# An antibody Fv against an L,D-transpeptidase domain

The target was a protein containing an L,D-transpeptidase (L,D-TPase) catalytic domain.

Target sequence: MRWLIALLCISVVSLSHASTAPTLRGKPVDKVLVVKSERKLHLMGRGEVLKSYRISLGKEPTGAKVREGDLRTPEGFYWIDWRKTSDKYNLSMHISYPNARDAANARKKGVSAGGMIMIHGTPLDDEYPEWFFSTLDWTEGCIAMRNADMREVWSLVQDGTLIEIRP

The site ran along the target's strand residues Trp79 to Ser86 and into the following loop, Asp87 to Tyr89. It also took in patches around Met118 and Asp159.

Starting antibody Fv: VH: EVQLVQSGAEVKKPGESLKISCKGSGYTFTLYKIGWVRQMPGKGLEWMGIISTSTSFTRYSPSFQGQVTISADKSITTAYLQWSSLKASDTAMYYCARLNSGGDMAAFDLWGQGTLVTVSS VL: DIVMTQTPLSSPVTLGQPASISCRSSQSLLDPMEDNMLSWLQQRPGQPPRLLIYEASNRASGVPDRFSGSGAGTDFTLKISRVEAEDVGVYYCMQSVEPPWTFGGGTKVEIK

Folding the sequences together gives this model.
């Protein structure tokens, strides 16, 4: 009996190193795929679509963003690099727009590429209901979704996740 | 009790490697990012980059991309700034700072005491 | 890169009198969430920076109410209503709206 007590003390020490990423259907989310033509954001895990969400785009929803103020949502490969909360829009995750290619293209044209492209929720204190925003492409280039969906995406997607934005 | 404690001052020669540390304590390390800031003697502040302590995802200022390596070991709640080959122009004070982005703050709310790095031939 | 311009470079102030520091950015610091991503830092002589103000106008924990921030978009102000001896140091504005995150050149506050 005294020997079993010593084994329990040893096993407690080995548990201090456990750390797991959040999962969906038993898989961690390793990529975000946005398909602009579908108005969908897909959470990917090991090459499979794990879950999909309805999104809104910039007011000019066709064509990749090429300059500040063009109201377009970027196309290409980026990172989700940081996040913050807001009293007005609930949750946001920043996308690393412009990437090196976007910045180079903008310099060649003598324009600013712009920036401040996020995935975020809908306004929390607005006269219009959330479903109204869901029927429109209403941003200046950001990707928007319902607040319930944004909370779920926030909990499943880590900073450093690759995001691909397709036409 | 909430603090960032940096490794001590360093005196090095050009061409030598260096890794300085920033240990967080009194808070949950993996819930915050750590940034590194340079202050050259008699000069202002320059942001070098930031690391997600939970995933090790790192973003660098273009001025420092390829010049330094930022890393973290979450098991010992420590972030690092590292040079493979120091230059005399690397002589500066280096601060680590915690980014608070989860509480509506979105600012560096906690700073280390600084590590003075002197590089001279 | 967003350029942050501070004025004045030096602000000698009589003890108990107000001080006002200006920060201007080369582009708007208003993010899509309608937050102004501007911080103010204080660096006392020989010390690390300390957060005073975040999101243009919010005082960080433990910061005396004689410090106030205001402004939006491209023009921001830090005010000290009554300068005390402990307020001597260099003050920096910092933007965190887009990388690279950048600082103003600093304003030295000193007692004359």
């Amino acid at each position: 009996m005294r020997w079993l007590i010593a084994l329990l003390c040893i096993s407690v020490v080995s548990l201090s190193h456990a750390s797991t990423a959040p999962t969906l259907r038993g898989k961690p989310v390793d990529k975000v795929l946005v398909v602009k033509s579908e108005r969908k954001l897909h959470l990917m895990g090991r090459g499979e679509v794990l879950k999909s969400y309805r999104i809104s785009l910039g007011k000019e929803p066709t064509g990749a963003k090429v300059r500040e103020g063009d109201l377009r949502t970027p196309e290409g490969f980026y990172w989700i690099d940081w996040r913050k909360t807001s009293d007005k829009y609930n949750l946001s995750m920043h996308i690393s727009y412009p990437n090196a290619r976007d910045a180079a293209n903008a310099r060649k044209k003598g324009v600013s590429a712009g920036g401040m492209i996020m995935i975020h929720g809908t306004p929390l204190d607005d006269e219009y209901p959330e479903w109204f925003f869901s029927t429109l492409d209403w941003t200046e280039g950001c990707i928007a979704m319902r607040n319930a969906d944004m909370r779920e995406v926030w909990s499943l997607v880590q900073d450093g996740t690759l995001i691909e934005i397709r036409p | 009790e909430v603090q960032l404690v940096q490794s001590g001052a360093e005196v090095k020669k050009p061409g030598e490697s260096l890794k300085i540390s920033c240990k967080g304590s009194g808070y949950t390390f993996t819930l915050y990012k750590i940034g590194w800031v340079r202050q050259m003697p008699g000069k202002g502040l320059e942001w070098m980059g930031i690391i997600s302590t939970s995933t090790s995802f790192t973003r660098y200022s273009p001025s420092f991309q390829g010049q330094v390596t930022i890393s973290a070991d979450k098991s010992i709640t420590t972030a690092y700034l590292q040079w493979s080959s120091l230059k005399a122009s690397d002589t500066a004070m280096y601060y680590c700072a915690r980014l608070n982005s989860g509480g509506d703050m979105a600012a560096f709310d906690l700073w280390g005491q600084g590590t003075l790095v002197t590089v001279s031939s | 890169d967003i350029v942050m311009t501070q004025t004045p470079l030096s602000s000698p102030v009589t003890l108990g009198q107000p001080a006002s520091i200006s920060c201007r950015s080369s582009q708007s610091l208003l993010d899509p969430m309608e937050d102004n991503m501007l911080s103010w830092l204080q660096q006392r002589p020989g010390q690390p920076p300390r957060l005073l103000i975040y999101e243009a106008s919010n005082r960080a924990s433990g910061v005396p109410d004689r410090f106030s921030g205001s402004g939006a978009g491209t023009d921001f102000t830090l005010k000290i209503s009554r300068v005390e001896a402990e307020d001597v140091g260099v003050y920096y504005c910092m933007q965190s709206v887009e990388p690279p995150w950048t600082f103003g050149g600093g304003t030295k506050v000193e007692i004359k």

Numbering is sequential along each chain and follows no antibody scheme. Each trial mutated the best design so far, the incumbent, and was compared with it. All structures and outcomes here are a model's predictions, plausible but untested by experiment.

## Aromatic contacts and the CDR-H3 loop

Trial 1 combined heavy-chain F57L with light-chain D31M. In CDR-H2, Phe57 lay against target Trp79, Asp81, Asp159 and Gly160, while Asp31 in CDR-L1 formed a salt bridge with target Lys84. Predicted affinity was far lower, and the starting design remained the incumbent. The variant could not be placed reliably on the target. Losing the broad ring, the charge pair or both may have been responsible.

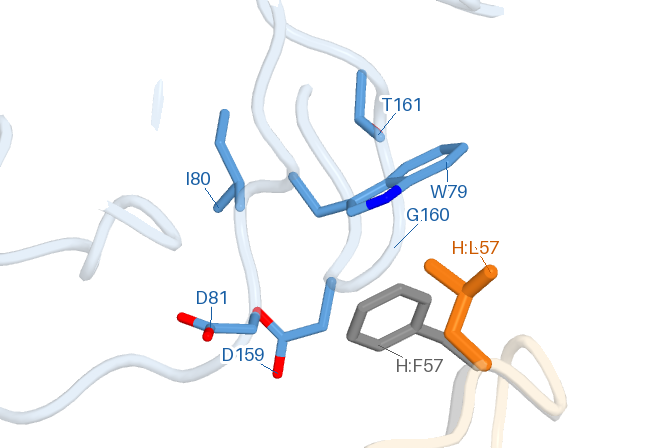
Heavy-chain F57L, with the old side chain gray, the new one orange and target residues, including Trp79, Asp81 and Asp159, blue. The close-ups each come from a single predicted structure, whose polar contacts are dashed; the text goes by what most predictions agree on, which may be fewer bonds.

Trial 2 made the light-chain mutations M33L and W101F. Met33 in CDR-L1 nestled among target Lys84, Ser86, Tyr89, Ser92, Met118 and His120, and Trp101 in CDR-L3 rested on target Trp82. The pair was predicted to be damaging and was dropped. No dependable pose emerged to suggest which mutation mattered.

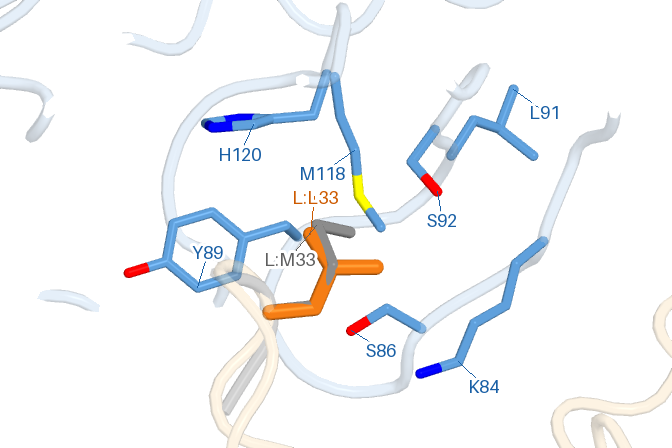
Light-chain M33L among target Lys84, Tyr89, Met118 and His120.

Trial 3 paired light-chain M33L, in that same pocket, with heavy-chain D104A. Asp104 in CDR-H3 sat close to the like charge of target Asp87. Predicted affinity was higher, making this the incumbent. Light-chain Leu33 kept methionine's neighbours and heavy-chain Ala104 grazed target Lys84 and Thr85, although heavy-chain Ser101 lost its hydrogen bond to the target's Arg83 backbone. Relief of repulsion was a plausible explanation, but neither mutation was tested alone.

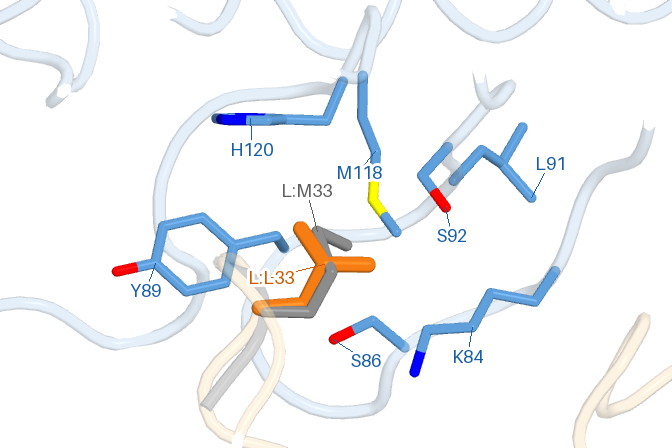
Light-chain M33L beside target Ser86, Tyr89, Ser92 and Met118.

Trial 4 introduced heavy-chain S54T and F57L. The serine only brushed target Gln158, while the phenylalanine covered the patch by target Trp79. This combination was predicted to be severely damaging and was discarded. It gave no trustworthy pose. Sharing F57L with trial 1 cast suspicion on the loss of the ring.

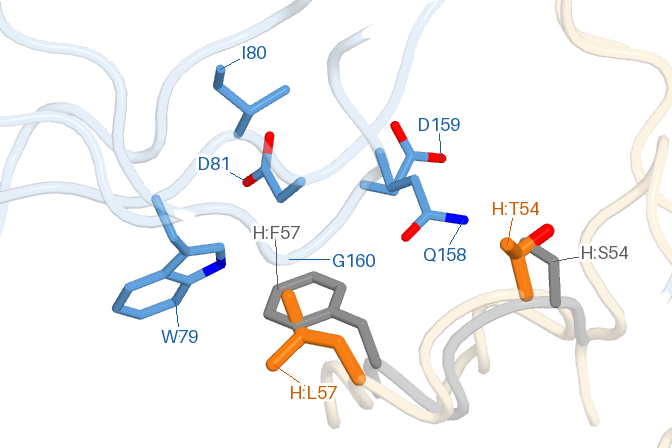
Heavy-chain S54T and F57L near target Trp79, Asp81, Gln158 and Asp159.

Trial 5 changed CDR-H3 with heavy-chain A104R and A106L. Ala104 had scarcely reached target Lys84 and Thr85, and Ala106 made no consistent contact. Together the mutations were predicted to be advantageous, and both were carried forward. The arginine formed a salt bridge with target Asp87, and the leucine packed against target Trp82. Heavy-chain Ser101 regained its bond to target Arg83 and also met Lys84. Charge pairing and added hydrophobic burial could each have contributed.

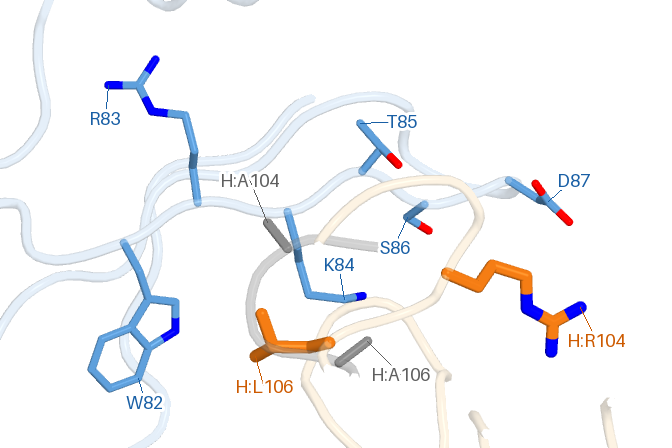
Heavy-chain A104R and A106L along target Trp82 to Asp87.

## Around target Trp82, Lys84 and the adjoining loop

Trial 6 tested light-chain W101I alone, replacing the indole that lay on target Trp82. Predicted affinity was much lower, so the tryptophan stayed. Isoleucine still touched Trp82, and light-chain Pro99 gained contact with target His94, so the contacts alone did not explain the drop. A small branched side chain probably could not replace the indole's broad, flat surface.

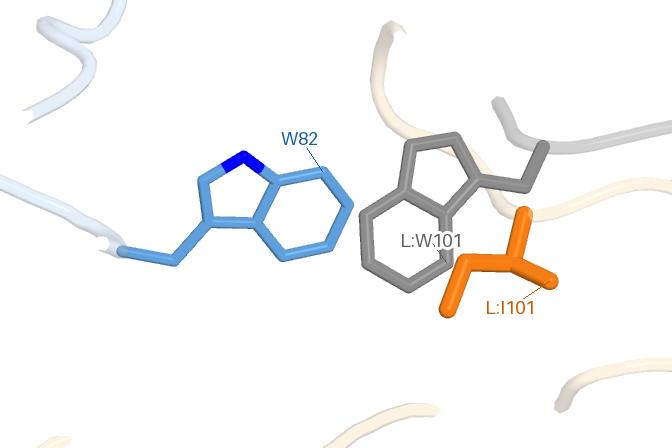
Light-chain W101I next to target Trp82.

Trial 7 made light-chain M37E in CDR-L1, where methionine leaned against target Lys84. With higher predicted affinity, the variant became the incumbent. The glutamate formed a salt bridge with Lys84, as did light-chain Glu55, while light-chain Asp31 lost its bridge and heavy-chain Ser101 its packing there. Heavy-chain Gly102 and Gly103 gained backbone hydrogen bonds to target Arg83 and Thr85, respectively. A carboxylate likely suited the positive lysine better than a neutral thioether did.

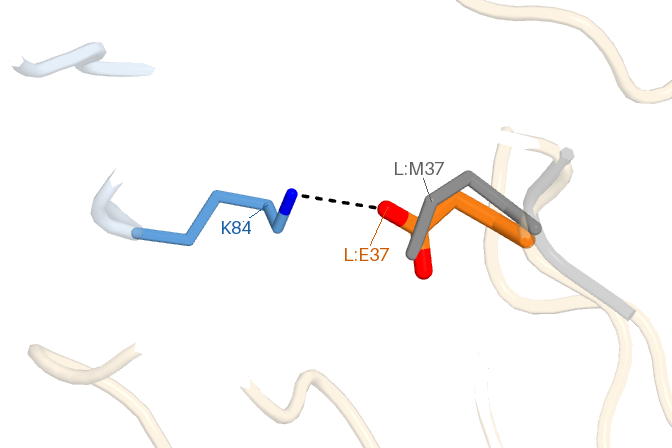
Light-chain M37E next to target Lys84.

Trial 8 joined heavy-chain S101W to light-chain E34Y. The serine now only skimmed target Arg83. The glutamate packed against target Lys88 and Tyr89, with a salt bridge to the first and a hydrogen bond to the second. The mutations were predicted to be highly damaging and were not kept. Without a reliable pose, crowding by tryptophan and loss of the charge pair remained conjectures.

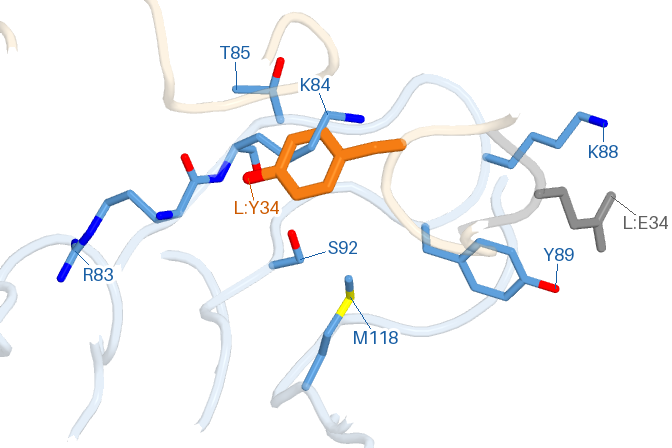
Light-chain E34Y with target Lys84, Lys88 and Tyr89.

Trial 9 combined heavy-chain R104T and light-chain W101F. The arginine bridged to target Asp87 and made a backbone hydrogen bond with Thr85, but lay near positive Lys84. The tryptophan contacted target Trp82. Predicted affinity came out lower, leaving the incumbent in place. Threonine touched Asp87 without a salt bridge, and phenylalanine still met Trp82. The heavy-chain glycines lost their backbone bonds, while heavy-chain Ser101 and light-chain Asp31 returned to Lys84. A cost from the smaller ring would fit trials 2 and 6, though threonine may have shared the blame.

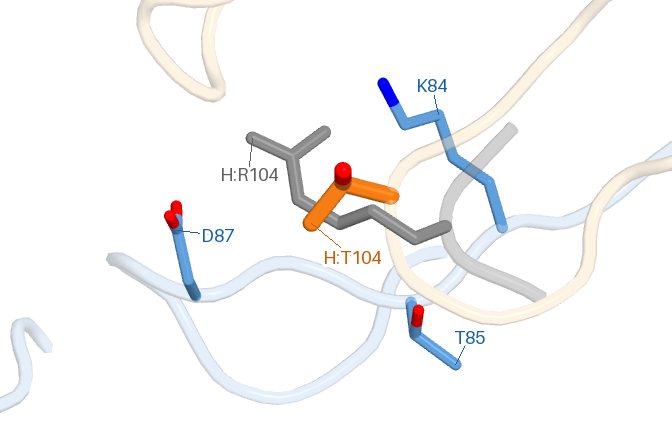
Heavy-chain R104T near target Lys84, Thr85 and Asp87.

Trial 10 replaced the same arginine through heavy-chain R104S and added light-chain P99V, at a CDR-L3 proline resting on target Trp82. This pair was predicted to be advantageous and gave the next incumbent. Valine retained the Trp82 contact, and serine made backbone-mediated hydrogen bonds with target Lys84, Thr85 and Asp87. Heavy-chain Ser101 packed against Lys84 and paired its backbone with Thr85, as the glycines' backbone pairings disappeared. Light-chain Glu34 lost its bridge to target Lys88, and light-chain Asp35 approached the like-charged Asp87. A small polar residue may have let CDR-H3 settle against the strand without repelling Lys84, but valine's share could not be separated.

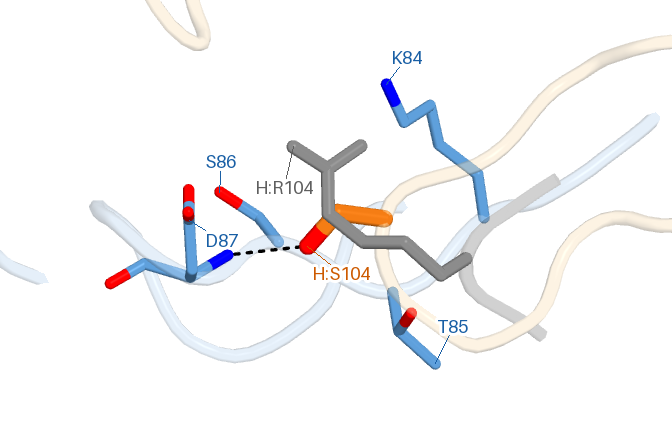
Heavy-chain R104S along target Lys84 to Asp87.

## CDR-H2 and the rim of the site

Trial 11 made heavy-chain S52T and T55R. The serine lightly touched target Asp159, while the threonine packed against target Gln158 and hydrogen-bonded to the Asp159 backbone. Predicted affinity was essentially unchanged, and the incumbent stood. Heavy-chain Thr52 grazed target Asp81 and Asp159, and heavy-chain Arg55 kept Gln158 while bonding to target Thr161 instead. Heavy-chain Phe57 lost contact with Asp159, and target Lys88 switched from light-chain Asp35 to Glu34. These exchanges may have cancelled out.

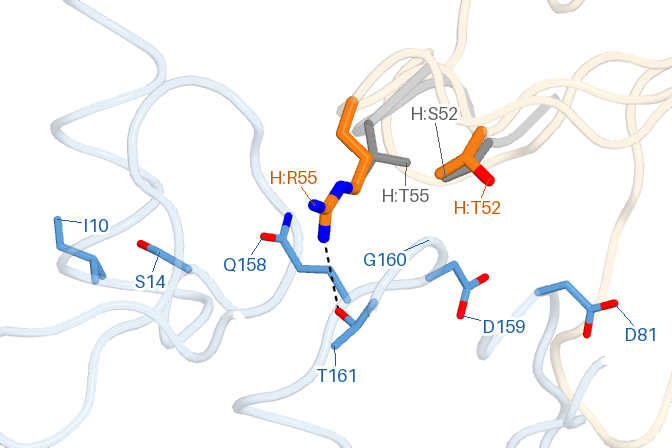
Heavy-chain S52T and T55R near target Asp81, Gln158, Asp159 and Thr161.

Trial 12 tested heavy-chain T55S, at the same contact with target Gln158 and Asp159. It was predicted to be tolerated, with no clear gain, and was not adopted. Serine preserved both interactions, suggesting that threonine's methyl group contributed little.

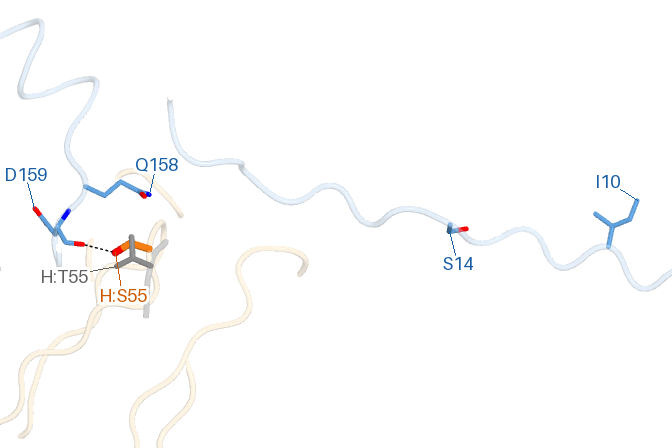
Heavy-chain T55S beside target Gln158 and Asp159.

Trial 13 brought together heavy-chain F57R and G102Q. The phenylalanine spanned target Trp79, Asp81, Asp159 and Gly160, and the glycine made glancing contact with target Thr85. Far lower predicted affinity ruled the variant out, and its pose was uncertain. Despite the nearby aspartates, this patch may have needed a ring more than a positive charge, or glutamine may have disturbed CDR-H3.

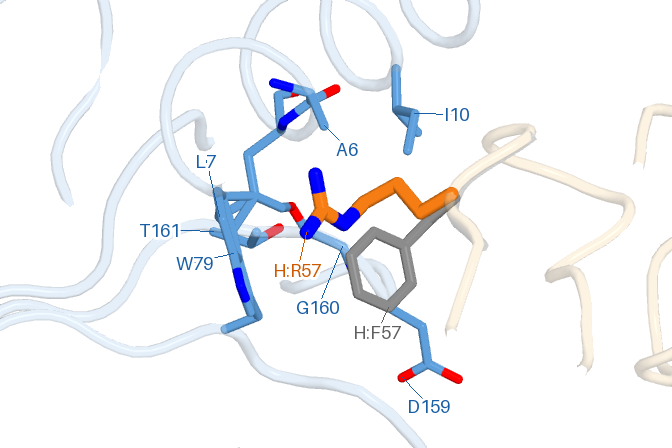
Heavy-chain F57R near target Trp79, Asp159 and Gly160.

Trial 14 made heavy-chain T58H and light-chain Q27T, at positions with no persistent target contact. Predicted affinity hardly moved, and neither was retained. The new side chains did not engage the target either, which probably explained the indifference.

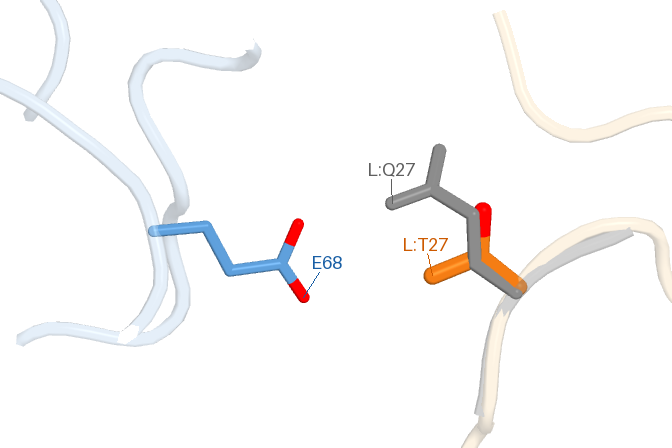
Light-chain Q27T with target Glu68.

Trial 15 introduced heavy-chain S54K, where serine just reached target Gln158. The mutation was predicted to be tolerated but left the incumbent unbeaten. Lysine made the same marginal contact and apparently found no partner for its charge.

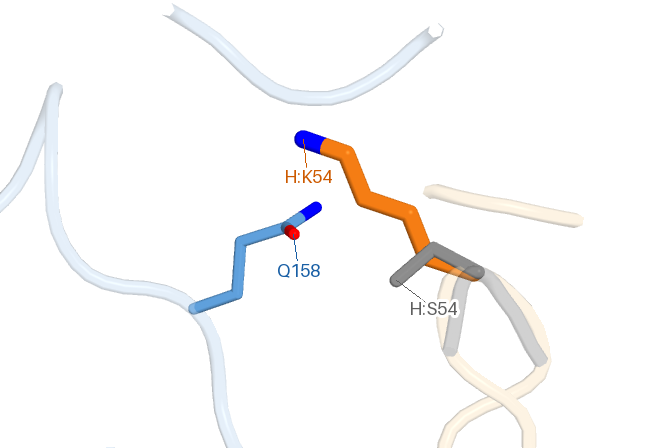
Heavy-chain S54K beside target Gln158.

Trial 16 combined heavy-chain S56M, at a position without steady contact, and light-chain S28F, where serine brushed target Met116. Predicted affinity was lower, and both were set aside. Neither larger side chain gained a contact. Heavy-chain Lys33 and Ser104 lost hydrogen bonds to target Asp81 and Thr85, respectively, although light-chain Asp31 and Glu34 regained salt bridges. The added bulk may have shifted the loops, but these mixed changes gave no clear explanation.

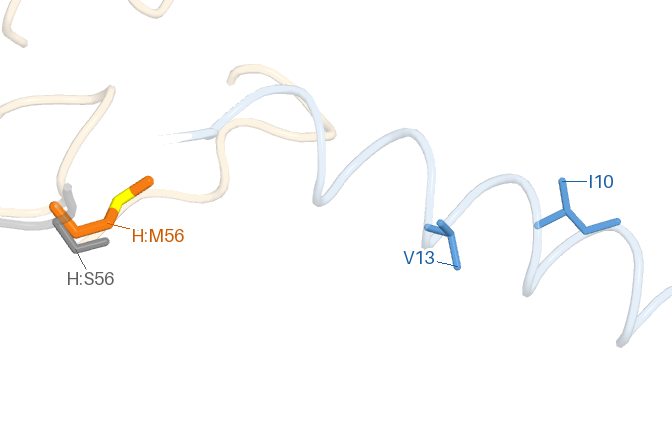
Heavy-chain S56M with target Ile10 and Val13.

## The whole interface

The best design was the incumbent from trial 10, with far higher predicted affinity than the start and a confidently modelled interface. It carried heavy-chain D104S and A106L and light-chain M33L, M37E and P99V.

Final sequences: VH: EVQLVQSGAEVKKPGESLKISCKGSGYTFTLYKIGWVRQMPGKGLEWMGIISTSTSFTRYSPSFQGQVTISADKSITTAYLQWSSLKASDTAMYYCARLNSGGSMLAFDLWGQGTLVTVSS VL: DIVMTQTPLSSPVTLGQPASISCRSSQSLLDPLEDNELSWLQQRPGQPPRLLIYEASNRASGVPDRFSGSGAGTDFTLKISRVEAEDVGVYYCMQSVEVPWTFGGGTKVEIK

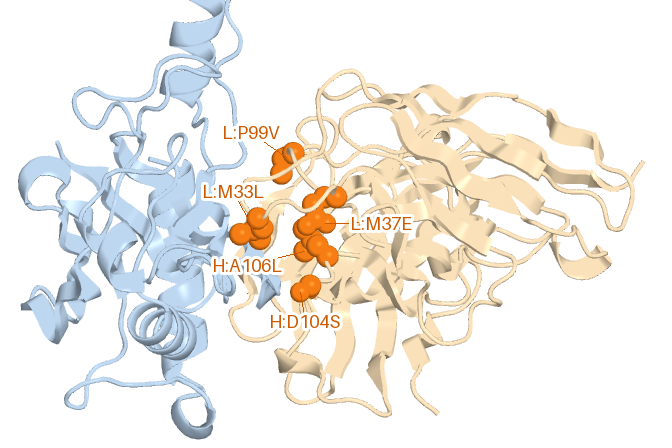
The final complex, with the target pale blue, the binder pale orange and side chains differing from the start as orange spheres.

The predictions favored broad aromatic side chains at two places: tryptophan at light-chain 101 against target Trp82 and, judging only from paired mutations, phenylalanine at heavy-chain 57 by target Trp79. Hydrophobic heavy-chain Leu106 and light-chain Val99 also packed around Trp82, while light-chain Leu33 occupied the pocket by target Tyr89 and Met118.

They also favored acidic partners for target Lys84, most clearly light-chain Glu37, alongside Asp35 and Glu55 of that chain. Basic heavy-chain Lys33 and Arg59 paired with target Asp159 and Asp81, though neither was varied. Along target Arg83 to Asp87, the preferred CDR-H3 used serines and glycines at heavy-chain 101 to 104 for backbone hydrogen bonding.

The predictions argued against shrinking light-chain Trp101. With less certainty, because the mutations came in pairs, they discouraged replacing heavy-chain Phe57, placing an acid at heavy-chain 104, removing light-chain Asp31 or Glu34, and adding bulk at heavy-chain 56, 101 or 102 or light-chain 28.